User: I have a 70-residue minibinder and its target, a phage protein.

Target: MASDISICSNALLMLGAHPINSFNENTDHARMCSNIWPSVRDDLLRNHPWNCAVSRVSLAPSTTPPAFGYANQFPIPSDCLRILSVGAEGYEIHYQVEGKYILANTNVVALRYIKRIDEGSWDAALIHVAEMTMAAKLAYGVTASASLSAGKADEAVYALRQAKATDGQEEPPEELGGYPTFESRF

Starting design: SDDDFDDFYRAYVRLKRRYQQQNPSDDELDRLIDRLKRRFDVDYDDDELRLGLLFDDEEIRNYFRYKDNQ

Predicted complex (target, then binder):
């Protein structure tokens, strides 16, 4: 079962370093991992609309409207890493993001977004990307080798490409068939 | 590819700073990356350029120099 600790420990082992048992243990490796992992986790999740992380929600407006410019403001979920689309299916609405709100003139917002999900819910290919990315990030601090760090980064890019290819193969089939609605001849 | 790399590198660091400060939408980030690639006529792919945003300026410099030597 993948976890933040197992990802970091596997990355350290790739570098020939000792693994960690906890972010709270009193070791340099644990401090490095605890400082680096949250940003790597969030950035990897928002890098691509992974099937495991894409979520949809219908948002109701806050009881407090914005001061002017838009009729309503809608609280963005606290676990939202990246907004993918706002408004009705197939059609965009005028909106702005200010602070933790989506401002729009509609009475409801259909939000599609990348959600921060627990590592236990990640696809195995994404876990491997995370391990390789952590190895690249840790390599300079652990080994002082810029070339090892760059080589690990290149391996992480390769893993990312493979994970994206696998994730794209899991898209659901077109429900209605016939003419592709997203094909363009303009 | 002498001074061309330094020009690309400086532009990429500006893009990274904008990403960190403004958290641009996925579409805006794609446009910024495409503009960077066209302006400097580089053939780094989008995944390399996006993953590089996770790294500090020195790590990015070393990575892209490594890629140029491949």
């Amino acid at each position: 079962m993948a976890s933040d600790i197992s990802i970091c420990s596997n990355a350290l082992l790739m570098l020939g370093a000792h693994p960690i048992n906890s972010f709270n243990e009193n070791t340099d490796h644990a401090r490095m991992c605890s400082n680096i992992w949250p940003s790597v986790r969030d950035d990897l999740l928002r890098n691509h609309p992974w099937n495991c992380a894409v979520s949809r929600v219908s948002l109701a407006p806050s009881t407090t409207p914005p001061a002017f410019g838009y009729a309503n403001q809608f609280p963005i979920p606290s676990d939202c890493l990246r907004i993918l689309s706002v408004g009705a299916e197939g059609y965009e609405i005028h909106y702005q993001v200010e602070g933790k709100y989506i401002l729009a003139n509609t009475n409801v917002v259909a939000l599609r977004y990348i959600k921060r999900i627990d590592e236990g819910s990640w696809d195995a290919a994404l876990i491997h990307v995370a391990e390789m990315t952590m190895a690249a990030k840790l390599a300079y601090g652990v080994t002082a080798s810029a070339s090892l760090s760059a080589g690990k980064a290149d391996e992480a890019v390769y893993a990312l490409r493979q994970a994206k290819a696998t994730d794209g193969q899991e898209e659901p089939p077109e429900e209605l068939g016939g003419y592709p609605t997203f094909e363009s001849r303009f | 590819s002498d001074d061309d790399f330094d020009d690309f590198y400086r532009a990429y660091v500006r893009l990274k700073r904008r990403y960190q400060q403004q958290n641009p939408s996925d579409d805006e980030l794609d446009r910024l990356i495409d503009r960077l690639k066209r302006r400097f006529d580089v053939d780094y792919d989008d995944d390399e350029l996006r993953l590089g945003l996770l790294f500090d300026d020195e790590e990015i410099r070393n990575y892209f120099r490594y890629k140029d030597n491949q």

How does the binder sit?

Reply: Every structure and binding change here comes from computation, not from lab measurement. The binder rests mainly on target helices, using its third and fourth helices and nearby loops. Its L51, F55, Y63 and Y66 cover an alanine-rich target surface including A136, A150, A153 and A156, while its E48 lies against target V157, near D154. Salt bridges link binder D45, D47, E59 and K67 to target R161, K164, K137 and D154, respectively. Binder L54 touches target D43, and the backbone of binder P24 hydrogen-bonds to target R82.

User: Does the K67R mutant enhance binding to the target?

Reply: No, predicted binding is essentially unaltered. In helix 4, K67 packs against target D154 and forms a salt bridge with it. Arginine keeps the charge but only grazes D154, suggesting that this bridge is not decisive. K67 stays.

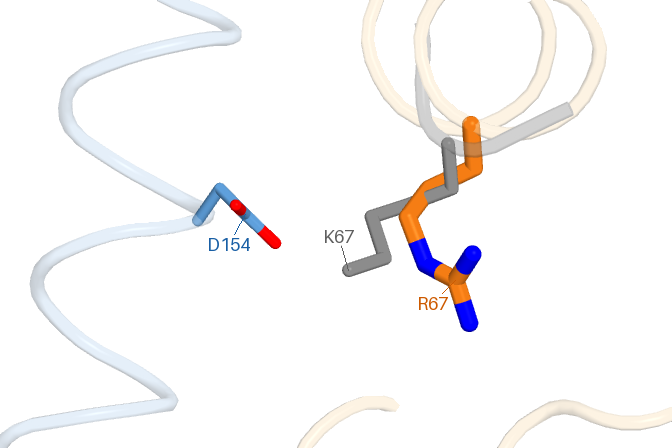
K67R beside target D154, with the old side chain gray, the new one orange and target residues blue. Only one of the repeated predictions is pictured each time, with dashes for its possible hydrogen bonds; the discussion ignores those that don't recur across predictions.

User: Real talk, is Y12F with R50Y bad news for binding?

Reply: No, the prediction is neutral. Position 12, in helix 1, has no lasting target contact with either ring. Position 50, in helix 3, only brushes target N47 as arginine or tyrosine. Binder F55 gains a contact with target A153, but neither mutation is kept.

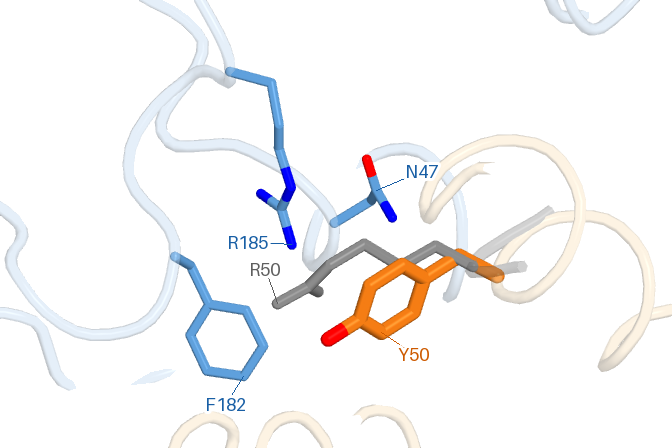
R50Y with target N47, F182 and R185.

User: Relative to the best design so far, would D26E with D47L be expected to raise or lower binding?

Reply: Lower it, most likely, and sharply. The mutant has no reliable modelled placement on the target. D26, in helix 2, only skims target R82, whereas D47, in helix 3, forms a salt bridge with target K164 that leucine cannot make. That loss is a plausible cause, though the pair doesn't isolate it. Both are dropped.

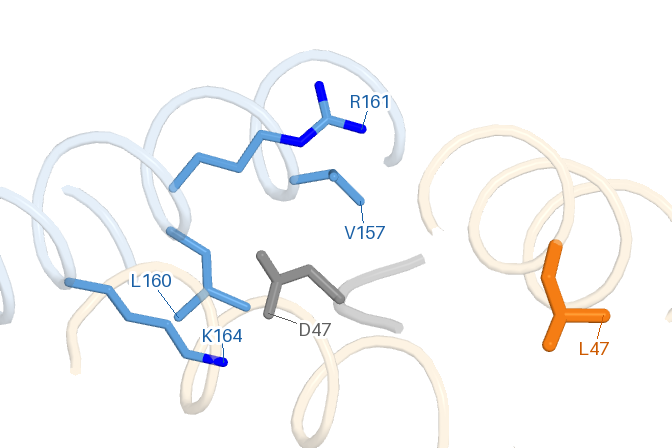
D47L laid onto the earlier design's pose, with target V157, L160, R161 and K164.

User: Classify the effect of F55D on binding as increased, decreased or unchanged.

Reply: Greatly decreased, in the prediction. F55 sits in the loop after helix 3, against target A136 and K137. With aspartate there, the model cannot settle on a bound arrangement. Although the lysine offers an opposite charge, this spot seems to need a large nonpolar surface. F55 stays.

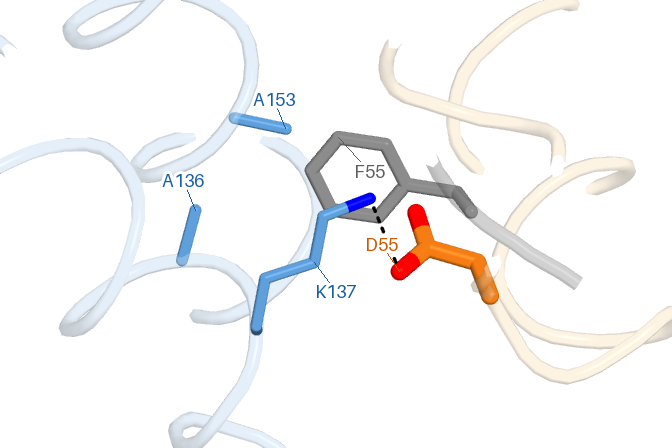
F55D with target A136, K137 and A153.

User: Tag the mutant carrying D26E and R50Y with one of: better, worse, tie.

Reply: Better, as modelled. E26 packs against target R82 and Y50 against target N47, turning glancing contacts into steady ones, while binder N62 leaves target A146. Glutamate's extra reach and tyrosine's broad ring may both help, but their shares are unclear. This becomes the best design so far.

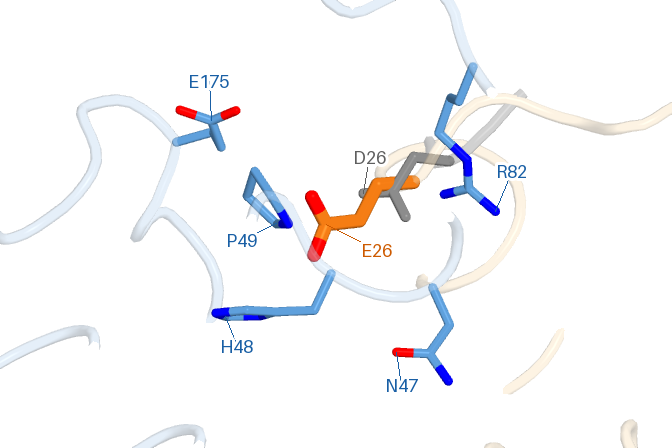
D26E with target N47, P49 and R82.

User: Should I prioritize P24D with Y66V when choosing which binders to make?

Reply: No, predicted binding falls steeply, and no dependable complex emerges. P24 is in the loop whose backbone bonds to target R82, and Y66, in helix 4, covers target A150, G151 and D154. Losing proline could loosen the loop, and valine offers much less surface than tyrosine. Either could be responsible, and neither is kept.

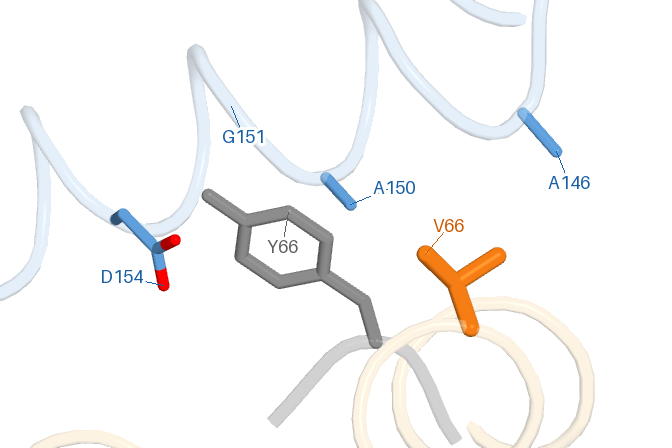
Y66V with target A146, A150, G151 and D154.

User: Does N23D enhance binding?

Reply: No, computed binding is about the same. In the best design so far, the loop residue N23 hydrogen-bonds to the backbone of target L81. Aspartate instead forms a salt bridge with target R46, apparently an even trade. N23 stays.

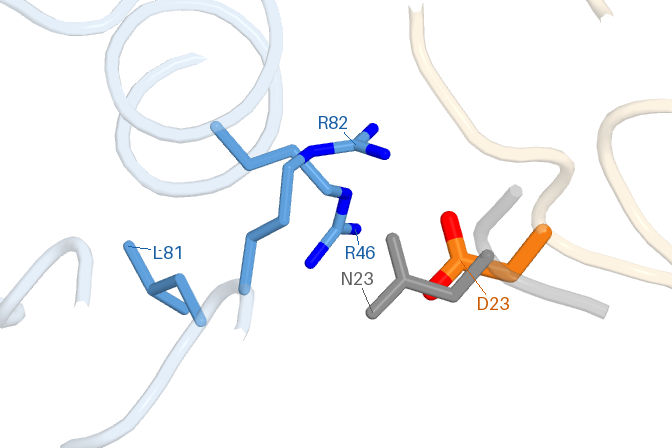
N23D with target R46, L81 and R82.

User: Is E48R with F55Q bad news for binding?

Reply: Yes, predicted binding suffers badly, with no convincing fit to the target. Arginine would remove the charge repulsion between E48, in helix 3, and target D154, but adds bulk beside target V157. Glutamine takes away the ring lying on target A136, K137 and A153. Given F55D, losing that ring may be explanation enough, so this says little about arginine alone. Both are discarded.

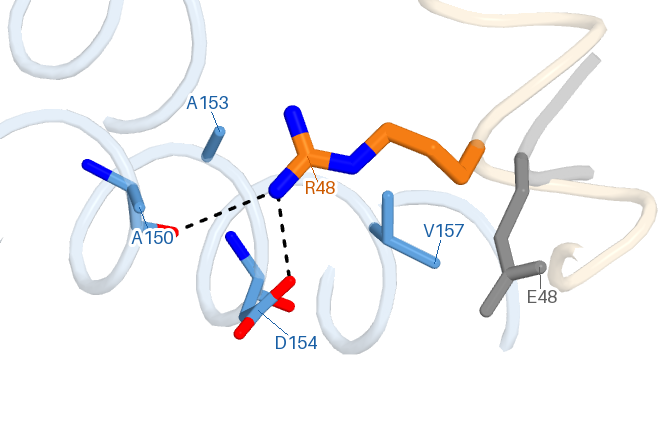
E48R with target A150, A153, D154 and V157.

User: Would the reversion E26D be expected to raise or lower binding?

Reply: Lower it, most likely. Aspartate forms a salt bridge with target R82 in place of glutamate's packing, and binder Y63 loses a hydrogen bond to target D154. A new salt bridge need not mean a better interface. Since only position 26 changes, glutamate appears to contribute to the earlier gain, and it stays.

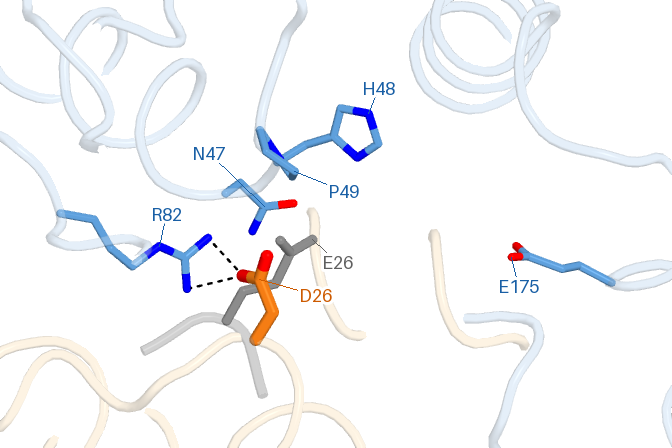
E26D with target N47, P49 and R82.

User: How would you classify L29K with E48D: increased, decreased or unchanged?

Reply: Predicted binding is decreased. L29, in helix 2, has no regular target contact, and lysine merely brushes target R46 and N47. D48 keeps the negative charge near target D154 while giving up the packing on V157, which looks like a poor exchange. Binder N23 also loses its bond to target L81. The blame can't be divided, and neither mutation is kept.

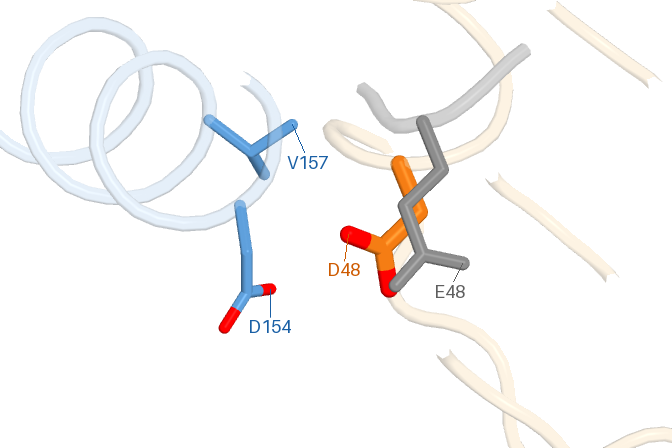
E48D with target D154 and V157.

User: Is D47I better, worse or a tie?

Reply: Far worse, by prediction. In the best design so far, D47 packs on target R161 and forms salt bridges with R161 and K164. Isoleucine cannot pair with those charges, and the binder's placement becomes uncertain. This single mutation supports the idea that losing the acid also hurt the D47L mutant. D47 stays.

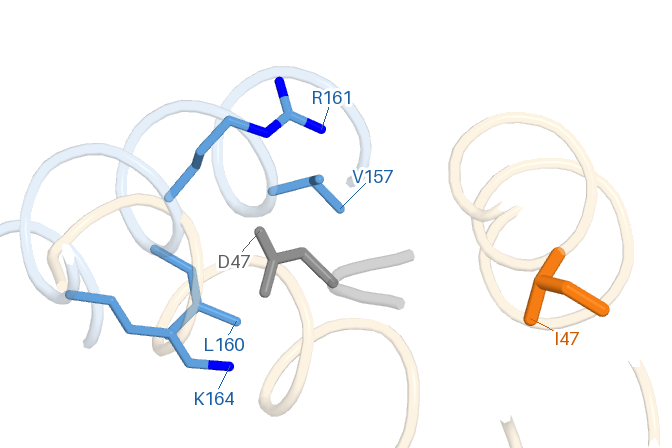
D47I laid onto the earlier design's pose, with target V157, L160, R161 and K164.

User: Should I prioritize E48A?

Reply: Yes, binding is predicted to rise. Alanine still packs on target V157 but puts no negative charge beside D154, probably relieving a repulsion that both glutamate and aspartate carry. Elsewhere, binder Y19 packs on and hydrogen-bonds to target N47, binder N23 switches its bond from target L81 to R82, and binder Y66 slips off target G151. This is now the best design so far.

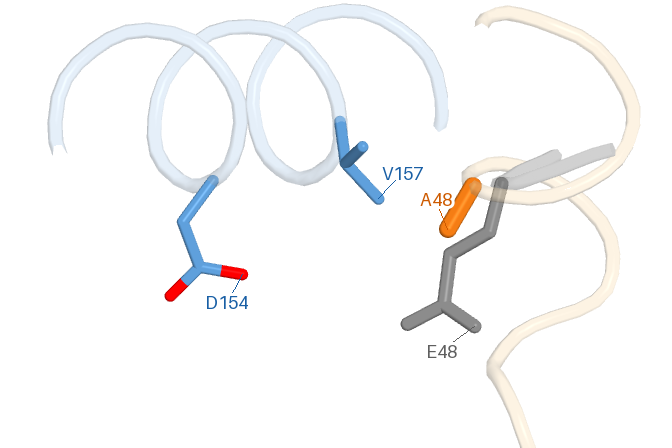
E48A with target D154 and V157.

User: Does V13N enhance binding?

Reply: No, it greatly reduces predicted binding, leaving no trustworthy bound position. V13, in helix 1, has no steady contact with the target, so interface contacts don't explain this. A polar residue that favors helices poorly might disturb the binder's own fold. V13 stays.

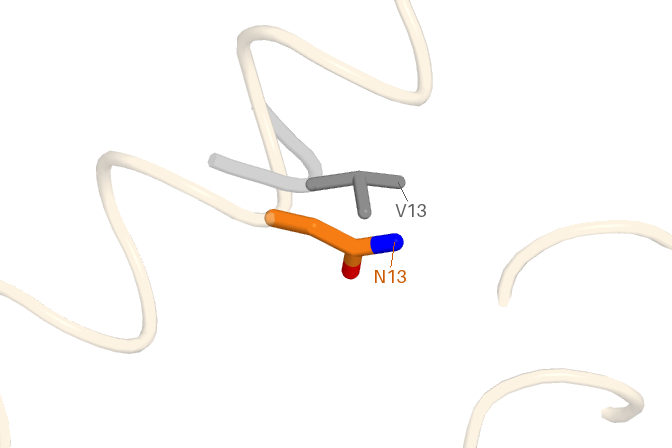
V13N, with no target residue close enough to be drawn.

User: Real talk, is D41G bad news?

Reply: No, it's neutral news in the model. Neither aspartate nor glycine at this loop position keeps up contact with the target, and the added flexibility seems tolerated. D41 stays.

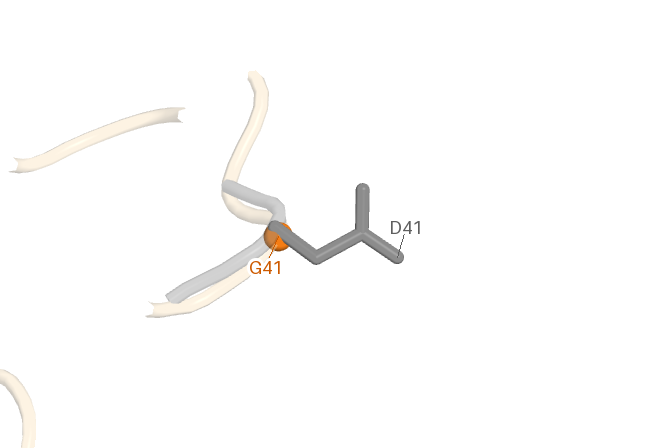
D41G, with no target residue near enough to show.

User: Would you expect Y44F to raise or lower binding?

Reply: Lower it, most likely. Neither ring at this loop position engages the target, but the neighboring binder residue D45 loses its packing on target V157. The tyrosine hydroxyl may help position the loop, though that is only an inference. Y44 stays.

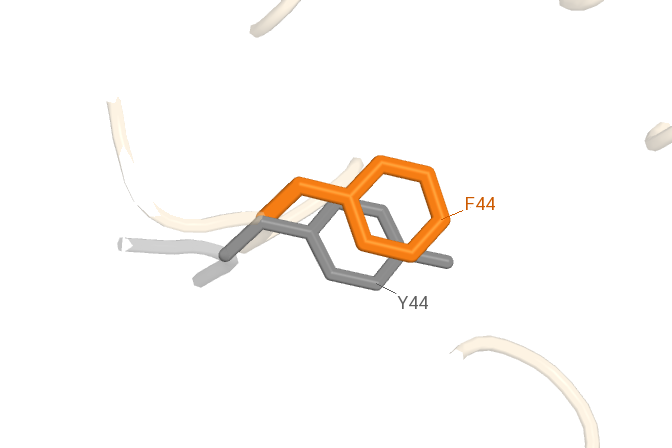
Y44F, with no target residue within drawing range.

User: Classify L54G as increased, decreased or unchanged.

Reply: Increased, according to the model. L54, at the end of helix 3, packs on target D43 and L44. Glycine gives that up but keeps the backbone hydrogen bond to target K137. Meanwhile, binder Y19 gains packing on target D43 and R46 and a hydrogen bond to D43. Removing the leucine may make room for a more suitable polar partner for that aspartate. This becomes the best design so far.

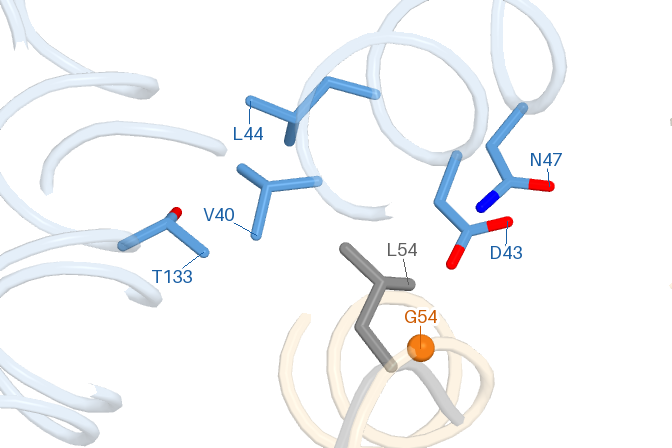
L54G with target V40, D43, L44, N47 and T133.

User: Tag D27R with G52L as better, worse or tie.

Reply: Much better, as predicted. Neither position 27, in helix 2, nor position 52, in helix 3, holds a target contact before or after. Elsewhere, binder F55 gains packing on target A153 and binder Y66 on target G151 and D154, while binder Y63 leaves target A150. Leucine may steady helix 3, and arginine may ease the binder's excess negative charge, but neither can be credited separately. Both enter the best design so far.

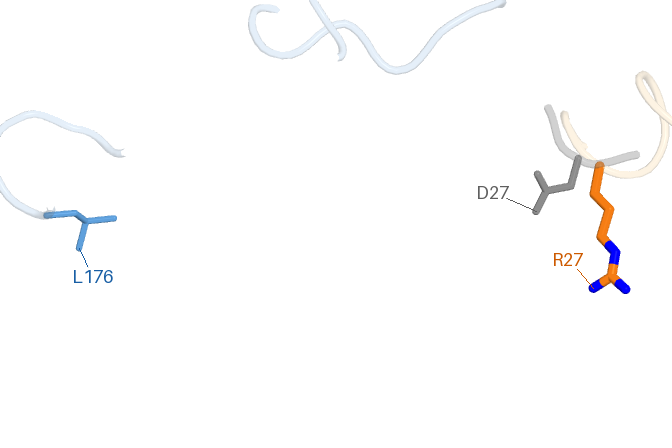
D27R with target L176.

User: Should I prioritize D56S with Y66A?

Reply: No, expected binding falls. Loop position 56 only grazes target K137 with either residue. Y66 spans target A150, G151 and D154, whereas alanine hardly reaches A150. Binder F55 and K67 lose packing on target A153 and D154, respectively, although binder D47 gains a salt bridge to target R161 and binder Y63 regains target A150. The missing ring is the likelier cause, but it isn't isolated. Neither mutation is kept.

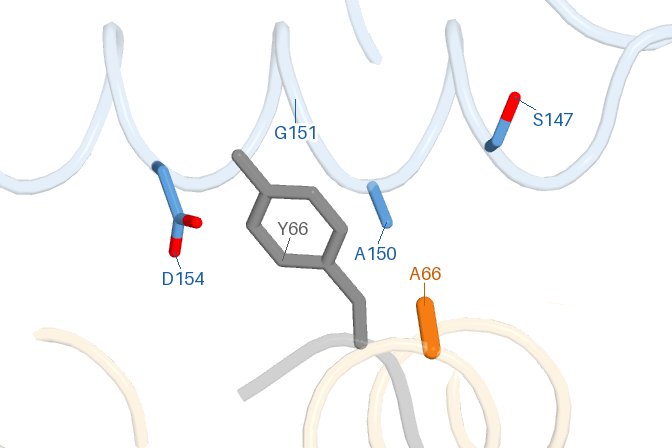
Y66A with target S147, A150, G151 and D154.

User: Which design is best overall, and what does this target want?

Reply: The best carries D26E, D27R, E48A, R50Y, G52L and L54G. It has a confidently modelled interface and is predicted to bind far better than the starting design.

Final design: SDDDFDDFYRAYVRLKRRYQQQNPSERELDRLIDRLKRRFDVDYDDDALYLLLGFDDEEIRNYFRYKDNQ

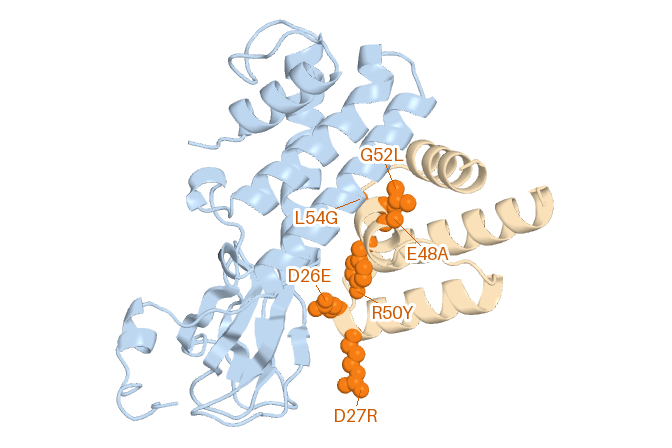
The whole final complex, with the target pale blue, the binder pale orange and side chains that differ from the start as orange spheres.

The predictions favor broad nonpolar cover over the target's alanine-rich helical surface. Binder F55 lies on target T133, A136, K137 and A153, binder L51 on target A156, V157 and L160, and binder Y63 and Y66 along the target stretch from A150 to D154. They also favor an acid at binder position 47, facing target R161 and K164. Binder D45, E59 and K67 supply further salt bridges, though the last seems less critical.

Small side chains are favored at binder positions 48 and 54: alanine beside target V157 and D154, and glycine near target D43, where binder Y19 can hydrogen-bond to target D43 and N47. Around target N47 and R82, the favored design has Y50, the N23 and P24 loop, and glutamate rather than aspartate at position 26. Away from the interface, the predictions support keeping binder V13 and Y44 and including R27 and L52 together.

They argue against a nonpolar residue at binder position 47, an acid at 48 and a polar replacement for F55. Shrinking Y66 also looks risky, although that evidence comes only from paired mutations.